# Changing a minibinder against a transposase DDE domain protein

The target is a transposase DDE domain protein from Burkholderiales.

Target sequence: MKMADGGFRPAFNAQLAVDTATQLIAAVDVVDQGSDMNQMVPMHERVAQRYQRTPQHWLADGGFTKLAAIDHLSAAGTQPLVPPPKSRNPEIDPFAPKDTDTQAQARWRAAMASDAGKALYKLRAATVECANAQLRRRRLDRFNVRGLAKARAVLLWHALAHNLMRMRSLNIAFGT

Starting binder sequence: DELRRRILRIFRPILKEAYDEMKEFLADADDDDDDDDDDDDDDDEIKELREMFAIMARLYNLFILGGSDSFDGFTFQ

Predicted structure:
Amino acid sequence: MKMADGGFRPAFNAQLAVDTATQLIAAVDVVDQGSDMNQMVPMHERVAQRYQRTPQHWLADGGFTKLAAIDHLSAAGTQPLVPPPKSRNPEIDPFAPKDTDTQAQARWRAAMASDAGKALYKLRAATVECANAQLRRRRLDRFNVRGLAKARAVLLWHALAHNLMRMRSLNIAFGT
Amino acid sequence: DELRRRILRIFRPILKEAYDEMKEFLADADDDDDDDDDDDDDDDEIKELREMFAIMARLYNLFILGGSDSFDGFTFQ
Repeated sequence: MKMADGGFRPAFNAQLAVDTATQLIAAVDVVDQGSDMNQMVPMHERVAQRYQRTPQHWLADGGFTKLAAIDHLSAAGTQPLVPPPKSRNPEIDPFAPKDTDTQAQARWRAAMASDAGKALYKLRAATVECANAQLRRRRLDRFNVRGLAKARAVLLWHALAHNLMRMRSLNIAFGT
Repeated sequence: DELRRRILRIFRPILKEAYDEMKEFLADADDDDDDDDDDDDDDDEIKELREMFAIMARLYNLFILGGSDSFDGFTFQ
């Protein structure tokens, strides 16, 4: 099971885990804007617990790349596919091994540099854009502010609607 | 059928979570006794959410409450 992290950002920070094989939204989370908490590990744990399966890969936006999260997911048996942080020196190869890398971090850099890893990472962009377009079509780009509970309920409704439309697209119909 | 089972494995937990969260939110909105001096825009939004919840409840009965006993005799006709 491969999961993509969401990229759309309304007034609250909405996080989506999307199954890359079906493009169904498998989990959602809503957090405060400006939180410095890493959300990749909590979402990974939610998915692993909910579905009783550890994803083979975890694809996420490079804005949340954190080496400790790479180690955490790798220890759980998931290969993270996330862009390396940009270097201030543009001549430094961000995929080059670093002396401070753990074994998991070295594997992660090698995976991101590989043709297979690059192909898998392109899947994230397509998956996230599909989910974001469906949420935008349902007017989720602006949450009505009654706190996180309302934002979460509305986000989950639109995740459900997105999943229903994906089921129709995959010819999984109610009563066909 | 492997694809269908994967889809339902993902769909049912999301449906349950969406149903539970909206149910809790709408119950809280009903308990609000303070009348707001604002225009009725919030009333229209709450009405839309209740209509969404009605759809969620029908789906919940079909996919969640129709467990092994209900699914044995259930079709989408």

Every structure and outcome here is a computer prediction, and none has been tested in the lab.

1. The first mutant changes the binder's leucine 8 to phenylalanine, methionine 56 to leucine and leucine 59 to lysine. In the starting design, Leu8 has no steady partner, Met56 rests against target Trp157, and Leu59 grazes target Leu160 and Leu164. Predicted affinity falls sharply, so the starting design remains the running best. The binder shifts: Phe8 reaches target Met167, Ile172 and Phe174, Leu56 stays on Trp157, and Lys59 makes no lasting contact. Binder Glu45 also loses its salt bridge to target Lys150. A charge beside the target's leucines may be costly, or the new ring may push the binder out of place.

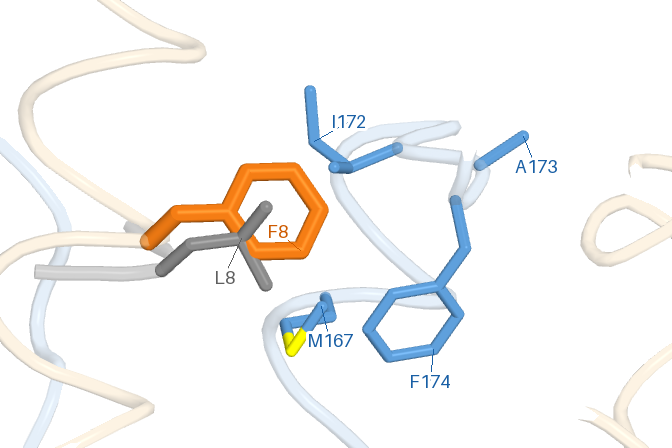
Leucine 8 to phenylalanine, with the old side chain in gray, the new one in orange, and target Met167, Ile172 and Phe174 in blue. Only one of the repeated predictions is pictured each time, with dashes for its possible hydrogen bonds; the text follows the consensus of the predictions, so the two can differ.

2. Arginine 6, in the binder's first helix, changes to tryptophan. The arginine forms a salt bridge with target Asp19 and lies against Ala21 and Thr22. The change is predicted to be harmless, but brings no gain and is not kept. Trp6 hydrogen bonds to Asp19 and leans on target Tyr51, which may make up for the lost charge pair.

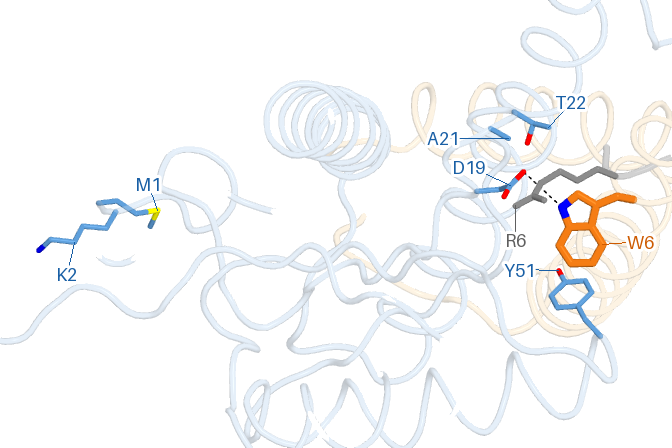
Arginine 6 to tryptophan, beside target Asp19, Ala21, Thr22 and Tyr51.

3. This mutant changes arginine 9 to glutamine, glutamate 45 to methionine and phenylalanine 76 to tyrosine. Arg9 sits near the like charge of target Arg53, Glu45 hydrogen bonds to target Asn144 and pairs with Lys150, and Phe76 touches target Phe174. Computed binding goes down a long way, and the mutant is dropped. Gln9 and Met45 only brush the target, while Tyr76 has no steady contact. Losing the glutamate's polar interactions is a plausible cause, though it cannot be separated from the other changes.

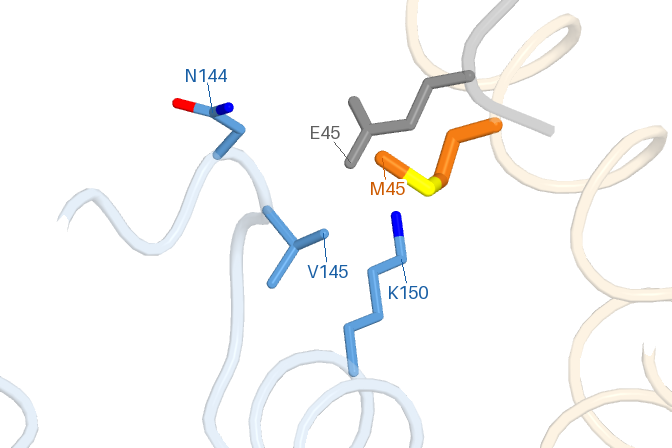
Glutamate 45 to methionine, with target Asn144, Val145 and Lys150.

4. Next come leucine 3 to phenylalanine, arginine 4 to lysine and methionine 56 to alanine. Leu3 just reaches target Thr22, Arg4 lies on target Ile172, and Met56 meets target Trp157. Predicted affinity holds about level, and the running best stays. Phe3 settles against target Ala21, Thr22 and Leu170, Lys4 has no regular partner, and Ala56 skims target Leu160. The gains may offset the losses, or these positions may simply matter little.

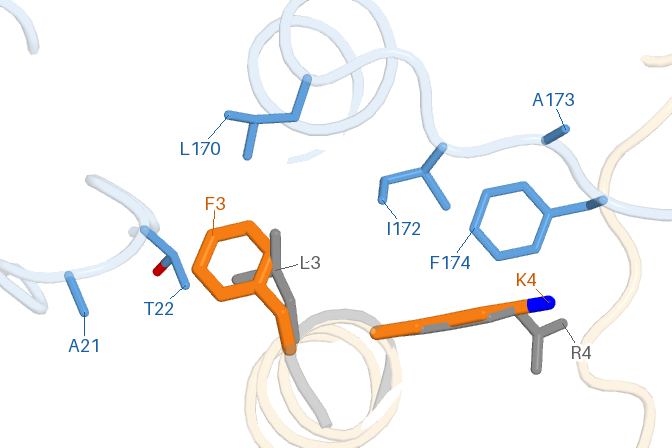
Leucine 3 to phenylalanine and arginine 4 to lysine, near target Ala21, Thr22, Leu170 and Ile172.

5. Phenylalanine 76, which touches target Phe174 from the loop at the binder's end, changes to valine. By the model, the mutant is about as likely to bind as the running best, and it is set aside. Val76 makes no steady contact, so the meeting of the rings seems dispensable. That points suspicion in mutant 3 toward the changes at positions 9 and 45.

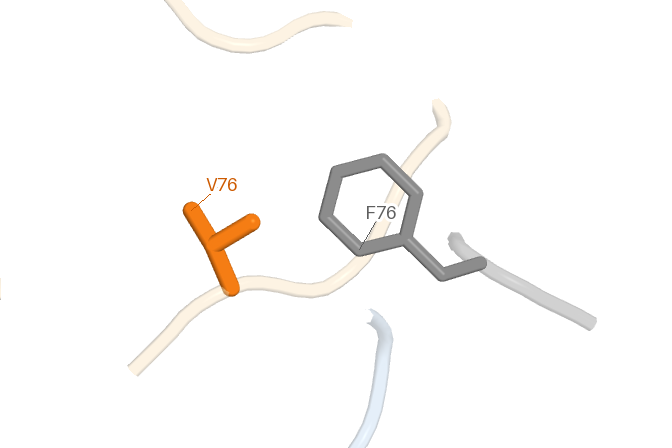
Phenylalanine 76 to valine, with the old binder overlaid on the new pose and no target residue near enough to draw.

6. Here the changes are proline 13 to leucine, phenylalanine 25 to serine and methionine 52 to serine. Pro13 nestles against target Arg50 and Tyr51, Phe25 against target Lys150, and Met52 against target Trp157. The combination is predicted to weaken binding and is discarded. Leu13 and Ser52 keep the same partners, but Ser25 hardly reaches the target and the binder shifts. Trading large nonpolar side chains for serines may remove useful packing, and replacing a proline could also alter the shape of the first helix.

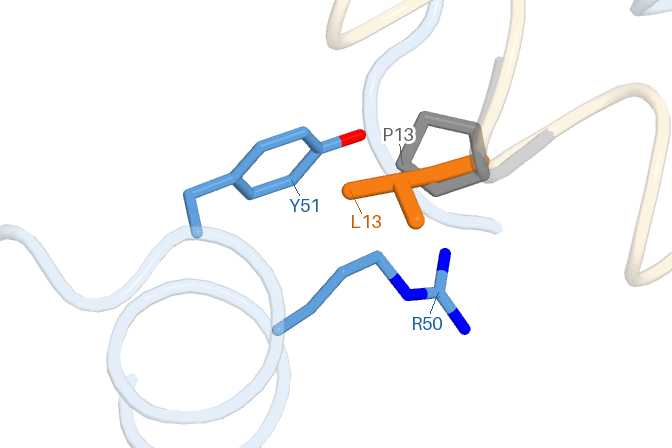
Proline 13 to leucine, next to target Arg50 and Tyr51.

7. This mutant takes arginine 6 to tyrosine, isoleucine 14 to tyrosine and phenylalanine 25 to tryptophan. Arg6 pairs with target Asp19, Ile14 sits on target Ala26, and Phe25 lies along target Lys150. The model finds it much less likely to bind, so nothing is kept. Tyr6 hydrogen bonds to Asp19, Trp25 covers target Ala149, Lys150 and Ala153, and Tyr14 presses on target Leu156, Ala159 and Leu160. Meanwhile, binder Glu17 and Glu21 lose their salt bridges to target Arg152. The bulky rings, perhaps Tyr14 especially, may gain their contacts at the expense of more valuable ones.

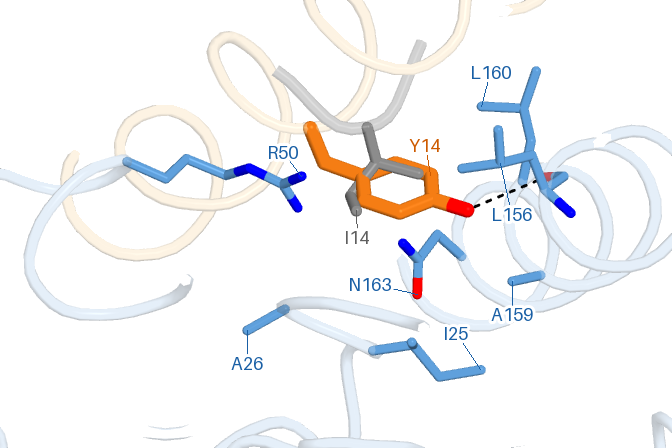
Isoleucine 14 to tyrosine, among target Ala26, Leu156, Ala159 and Leu160.

8. Phenylalanine 11 changes to glycine. Its ring projects from the first helix onto a nonpolar patch of target Leu160, Leu164 and Met167. This is predicted to be very harmful, and Phe11 stays. The model can no longer place the binder with confidence, so there are no new contacts to read. Glycine has no side chain to cover the patch and also tends to destabilize helices, and either effect could explain the result.

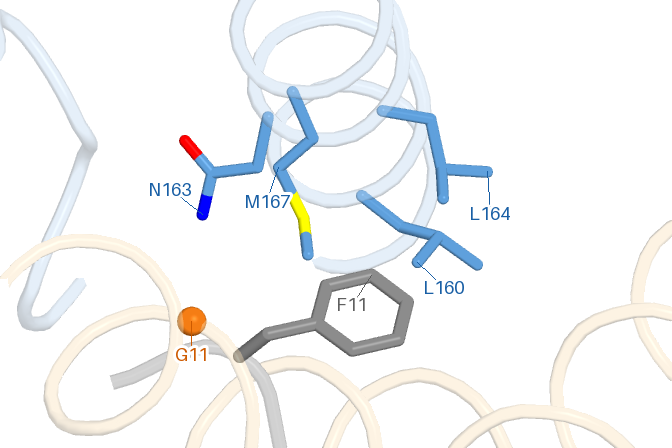
Phenylalanine 11 to glycine, with target Leu160, Leu164 and Met167.

9. The next changes are arginine 6 to histidine, aspartate 44 to glutamate and methionine 52 to arginine. Arg6 has its salt bridge to target Asp19, Asp44 has no steady partner, and Met52 rests on target Trp157. Predicted affinity rises, and this mutant becomes the running best, with all three changes carried forward. His6 hydrogen bonds to Asp19, Glu44 remains unengaged, and Arg52 lies against Trp157 as the methionine did. Binder Phe63 loses touch with target Phe174. These contacts do not explain the gain, and no single change can take the credit.

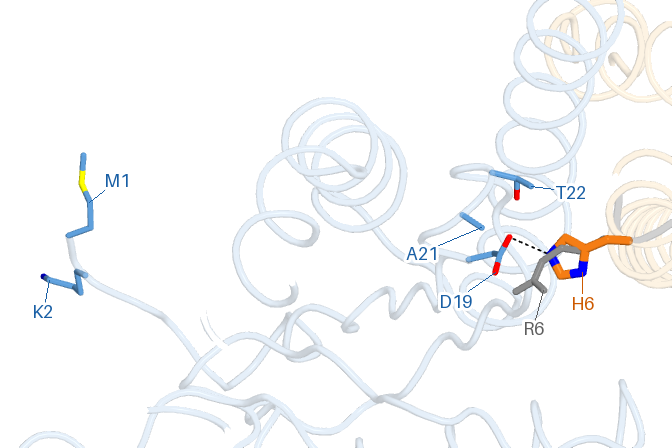
Arginine 6 to histidine, beside target Asp19, Ala21 and Thr22.

10. This mutant changes leucine 3 to glutamate, arginine 9 to glutamate and glutamate 21 to aspartate. Leu3 grazes target Thr22, Arg9 is close to target Arg53, and Glu21 pairs with target Arg152 while touching Ala153 and Leu156. Computed binding is about unchanged, and the running best stands. Glu3 has no lasting contact, Glu9 forms a salt bridge with Arg53, and Asp21 preserves the one to Arg152. Turning repulsion into attraction looks useful, but an exposed charge pair may be worth little, or the other changes may cancel it.

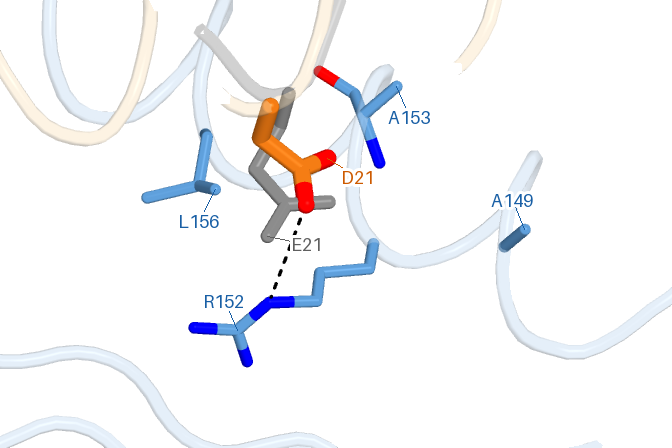
Glutamate 21 to aspartate, with target Arg152, Ala153 and Leu156.

11. Now phenylalanine 11 changes to leucine, alanine 18 to aspartate and methionine 56 to tyrosine. Phe11 covers target Leu160, Leu164 and Met167, Ala18 fits against target Leu156 and Leu160, and Met56 touches target Trp157. The set is predicted to weaken binding greatly and is dropped. No reliable arrangement of the complex emerges. Aspartate would put a charge against the target's leucines, a likely penalty, though the smaller Leu11 or the larger Tyr56 could also spoil the fit.

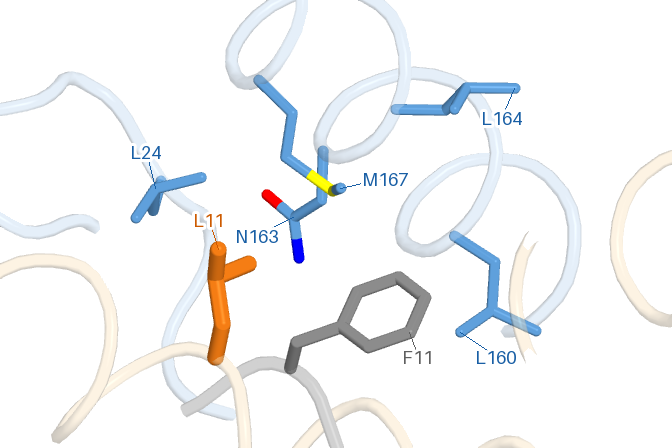
Phenylalanine 11 to leucine, near target Leu24, Leu160, Leu164 and Met167.

12. Phenylalanine 25, which lies on target Ala149 and Lys150 in the running best, changes to tyrosine. Predicted affinity hardly moves, and the change is not adopted. Tyr25 touches the same residues, suggesting that the ring does the packing and the added hydroxyl contributes little.

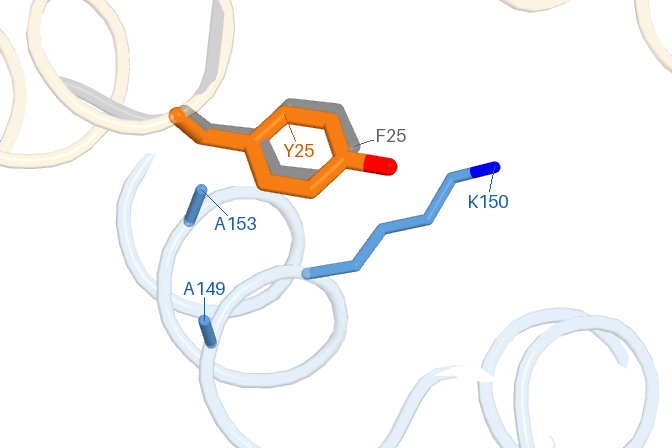
Phenylalanine 25 to tyrosine, with target Ala149, Lys150 and Ala153.

13. Phenylalanine 25 to tyrosine returns, along with arginine 4 to asparagine and leucine 8 to lysine. Phe25 rests on target Ala149 and Lys150, Arg4 now has no steady partner, and Leu8 brushes target Met167. The changes are predicted to be harmless, and the running best is unchanged. Tyr25 additionally reaches target Arg146, Asn4 skims target Ile172, and Lys8 holds no contact. Positions 4 and 8 probably lie far enough toward the edge of the interface to accept polar side chains.

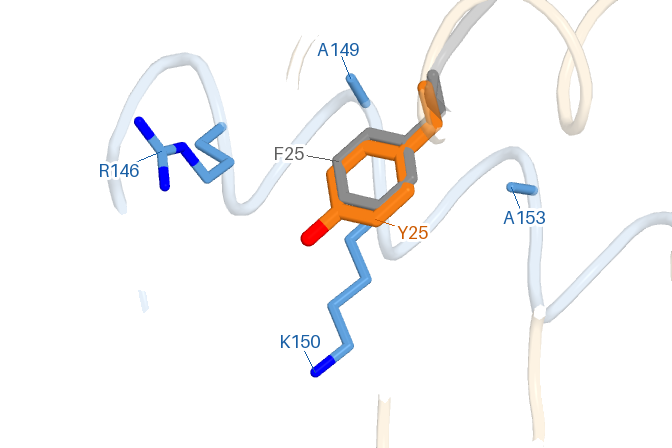
Phenylalanine 25 to tyrosine, beside target Arg146, Ala149 and Lys150.

14. This mutant changes leucine 8 to isoleucine, isoleucine 10 to phenylalanine and glutamate 17 to leucine. Leu8 grazes target Met167, and Ile10 tucks among target Asp19, Leu24, Ala26 and Tyr51. Glu17 forms salt bridges with target Arg50 and Arg152 and touches Leu156. Computed binding drops steeply, and the mutant is discarded. The binder's position becomes too uncertain to describe. Phenylalanine may be too large for the space Ile10 fills, and leucine cannot pair with the arginines. Either seems a likelier cause than the mild change at position 8.

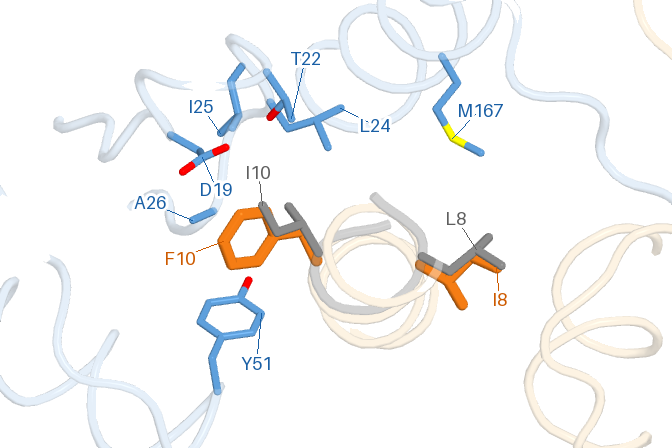
Isoleucine 10 to phenylalanine and leucine 8 to isoleucine, with target Asp19, Leu24, Ala26, Tyr51 and Met167.

15. Aspartate 41, a residue of the binder's second helix with no steady target contact, changes to glutamate. The mutant is about equally likely to bind, by the model, and is not kept. Glu41 finds no partner either, so keeping the same charge away from the interface probably alters very little.

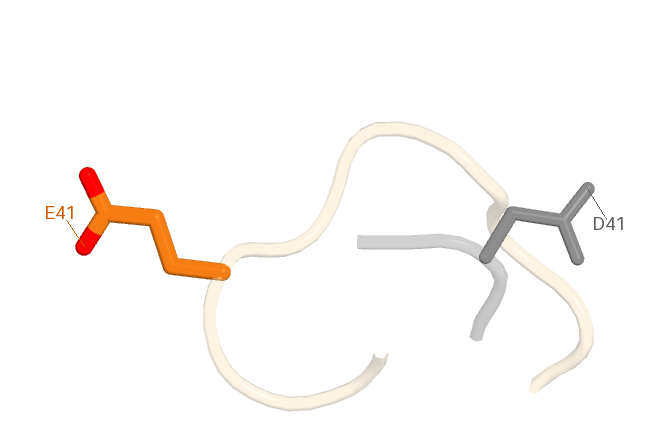
Aspartate 41 to glutamate, with the old binder overlaid on the new pose and no target residue close enough to show.

16. Leucine 59, in light contact with target Leu160 and Leu164, changes to methionine. Computed binding stays about level, so Leu59 remains. Met59 sits more fully against both leucines, while binder Ala18 loses its contact with Leu160. A flexible nonpolar side chain seems to suit this spot, but the closer packing brings no predicted advantage.

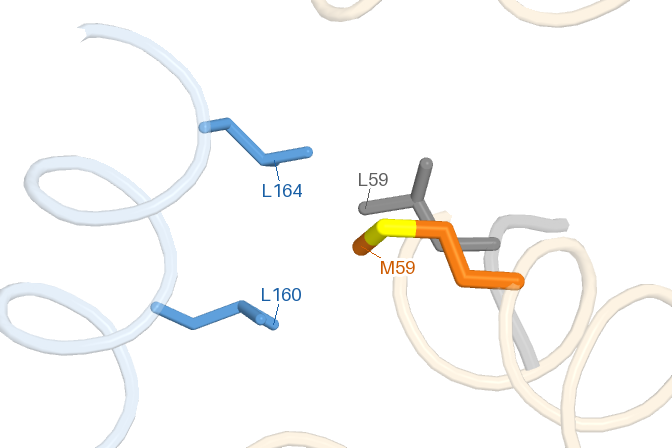
Leucine 59 to methionine, next to target Leu160 and Leu164.

17. Phenylalanine 71, which reaches target Met167 from the binder's closing loop, changes to valine. The change is predicted to be neutral and is left behind. Val71 still touches Met167, which suggests that a small nonpolar side chain is enough here.

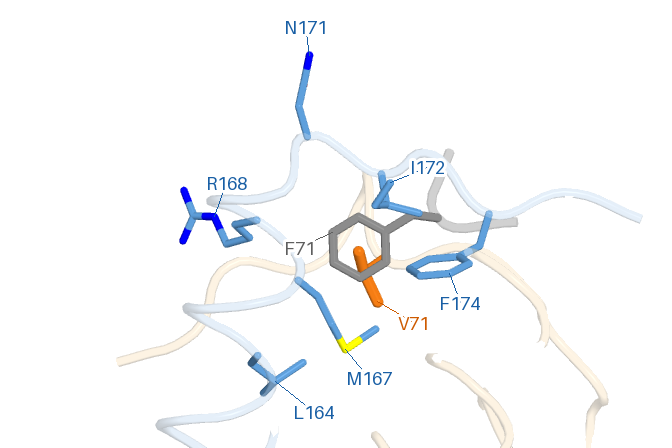
Phenylalanine 71 to valine, near target Leu164, Met167, Arg168 and Phe174.

18. Arginine 52, lying against target Trp157 from the second helix, changes to glutamate. This is predicted to strengthen binding, and the mutant becomes the running best. Glu52 keeps the packing against Trp157, adds a hydrogen bond to it, and forms a salt bridge with target Arg138. Binder Glu48 now pairs with Arg138 too, and binder Glu45 and Leu49 close against it. Since the change comes alone, the gain belongs to it. The likely reason is that a negative charge lets the helix gather around Arg138, which a positive charge would repel.

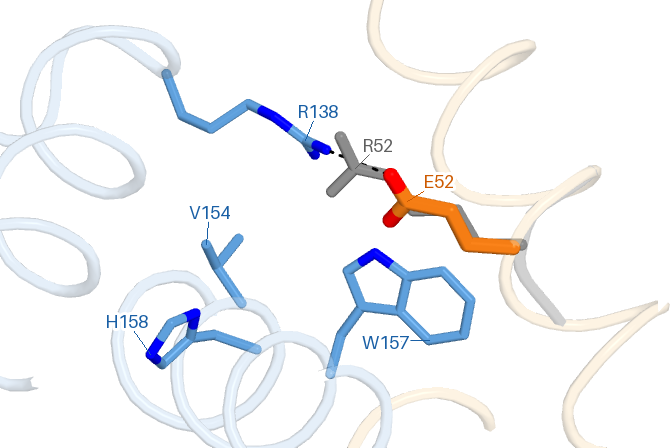
Arginine 52 to glutamate, with target Arg138, Val154, Trp157 and His158.

The best design overall is mutant 18, which is more likely to bind than the starting design, by the model. Its net changes are arginine 6 to histidine, aspartate 44 to glutamate and methionine 52 to glutamate.

Final binder sequence: DELRRHILRIFRPILKEAYDEMKEFLADADDDDDDDDDDDDDDEEIKELREEFAIMARLYNLFILGGSDSFDGFTFQ

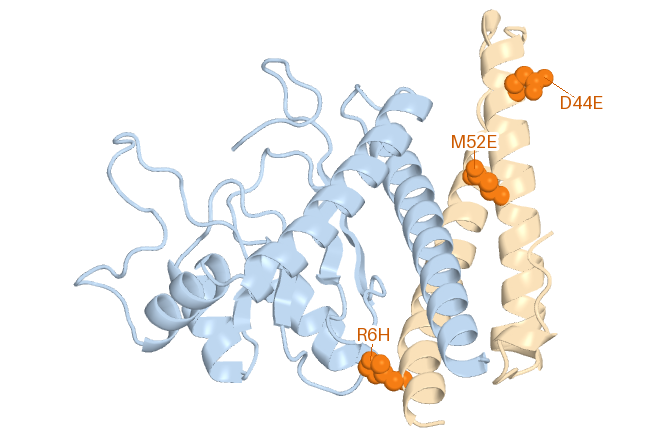
The whole final complex, with the target in pale blue, the binder in pale orange, and the side chains that differ from the start as orange spheres.

Against this target, the predictions favor a nonpolar helix face flanked by acidic residues. At its center, binder Phe11 covers target Leu160, Leu164 and Met167, and it is the only position where a lone change causes a large predicted loss. Binder Ile10, Ile14 and Ala18 appear to need compact nonpolar side chains, although that evidence comes from combined changes.

Around this core, the model favors acids facing the target's positive charges: binder Glu17 toward Arg50 and Arg152, an acid at position 21 toward Arg152, and Glu45 toward Lys150. The clearest case is binder Glu52, which engages both target Arg138 and Trp157. Binder position 6 accepts several hydrogen bond donors for target Asp19, and position 25 takes phenylalanine or tyrosine. Positions 3, 4, 41, 71 and 76 each accept at least one substitution with little predicted effect.

The predictions argue against stripping away the Phe11 side chain, crowding positions 10 and 14 with aromatic rings, placing charges at 18 or 59 beside the target's leucines, and trading the acids at 17 or 45 for nonpolar residues. Apart from the first, these cautions are inferred from mutants with several changes at once.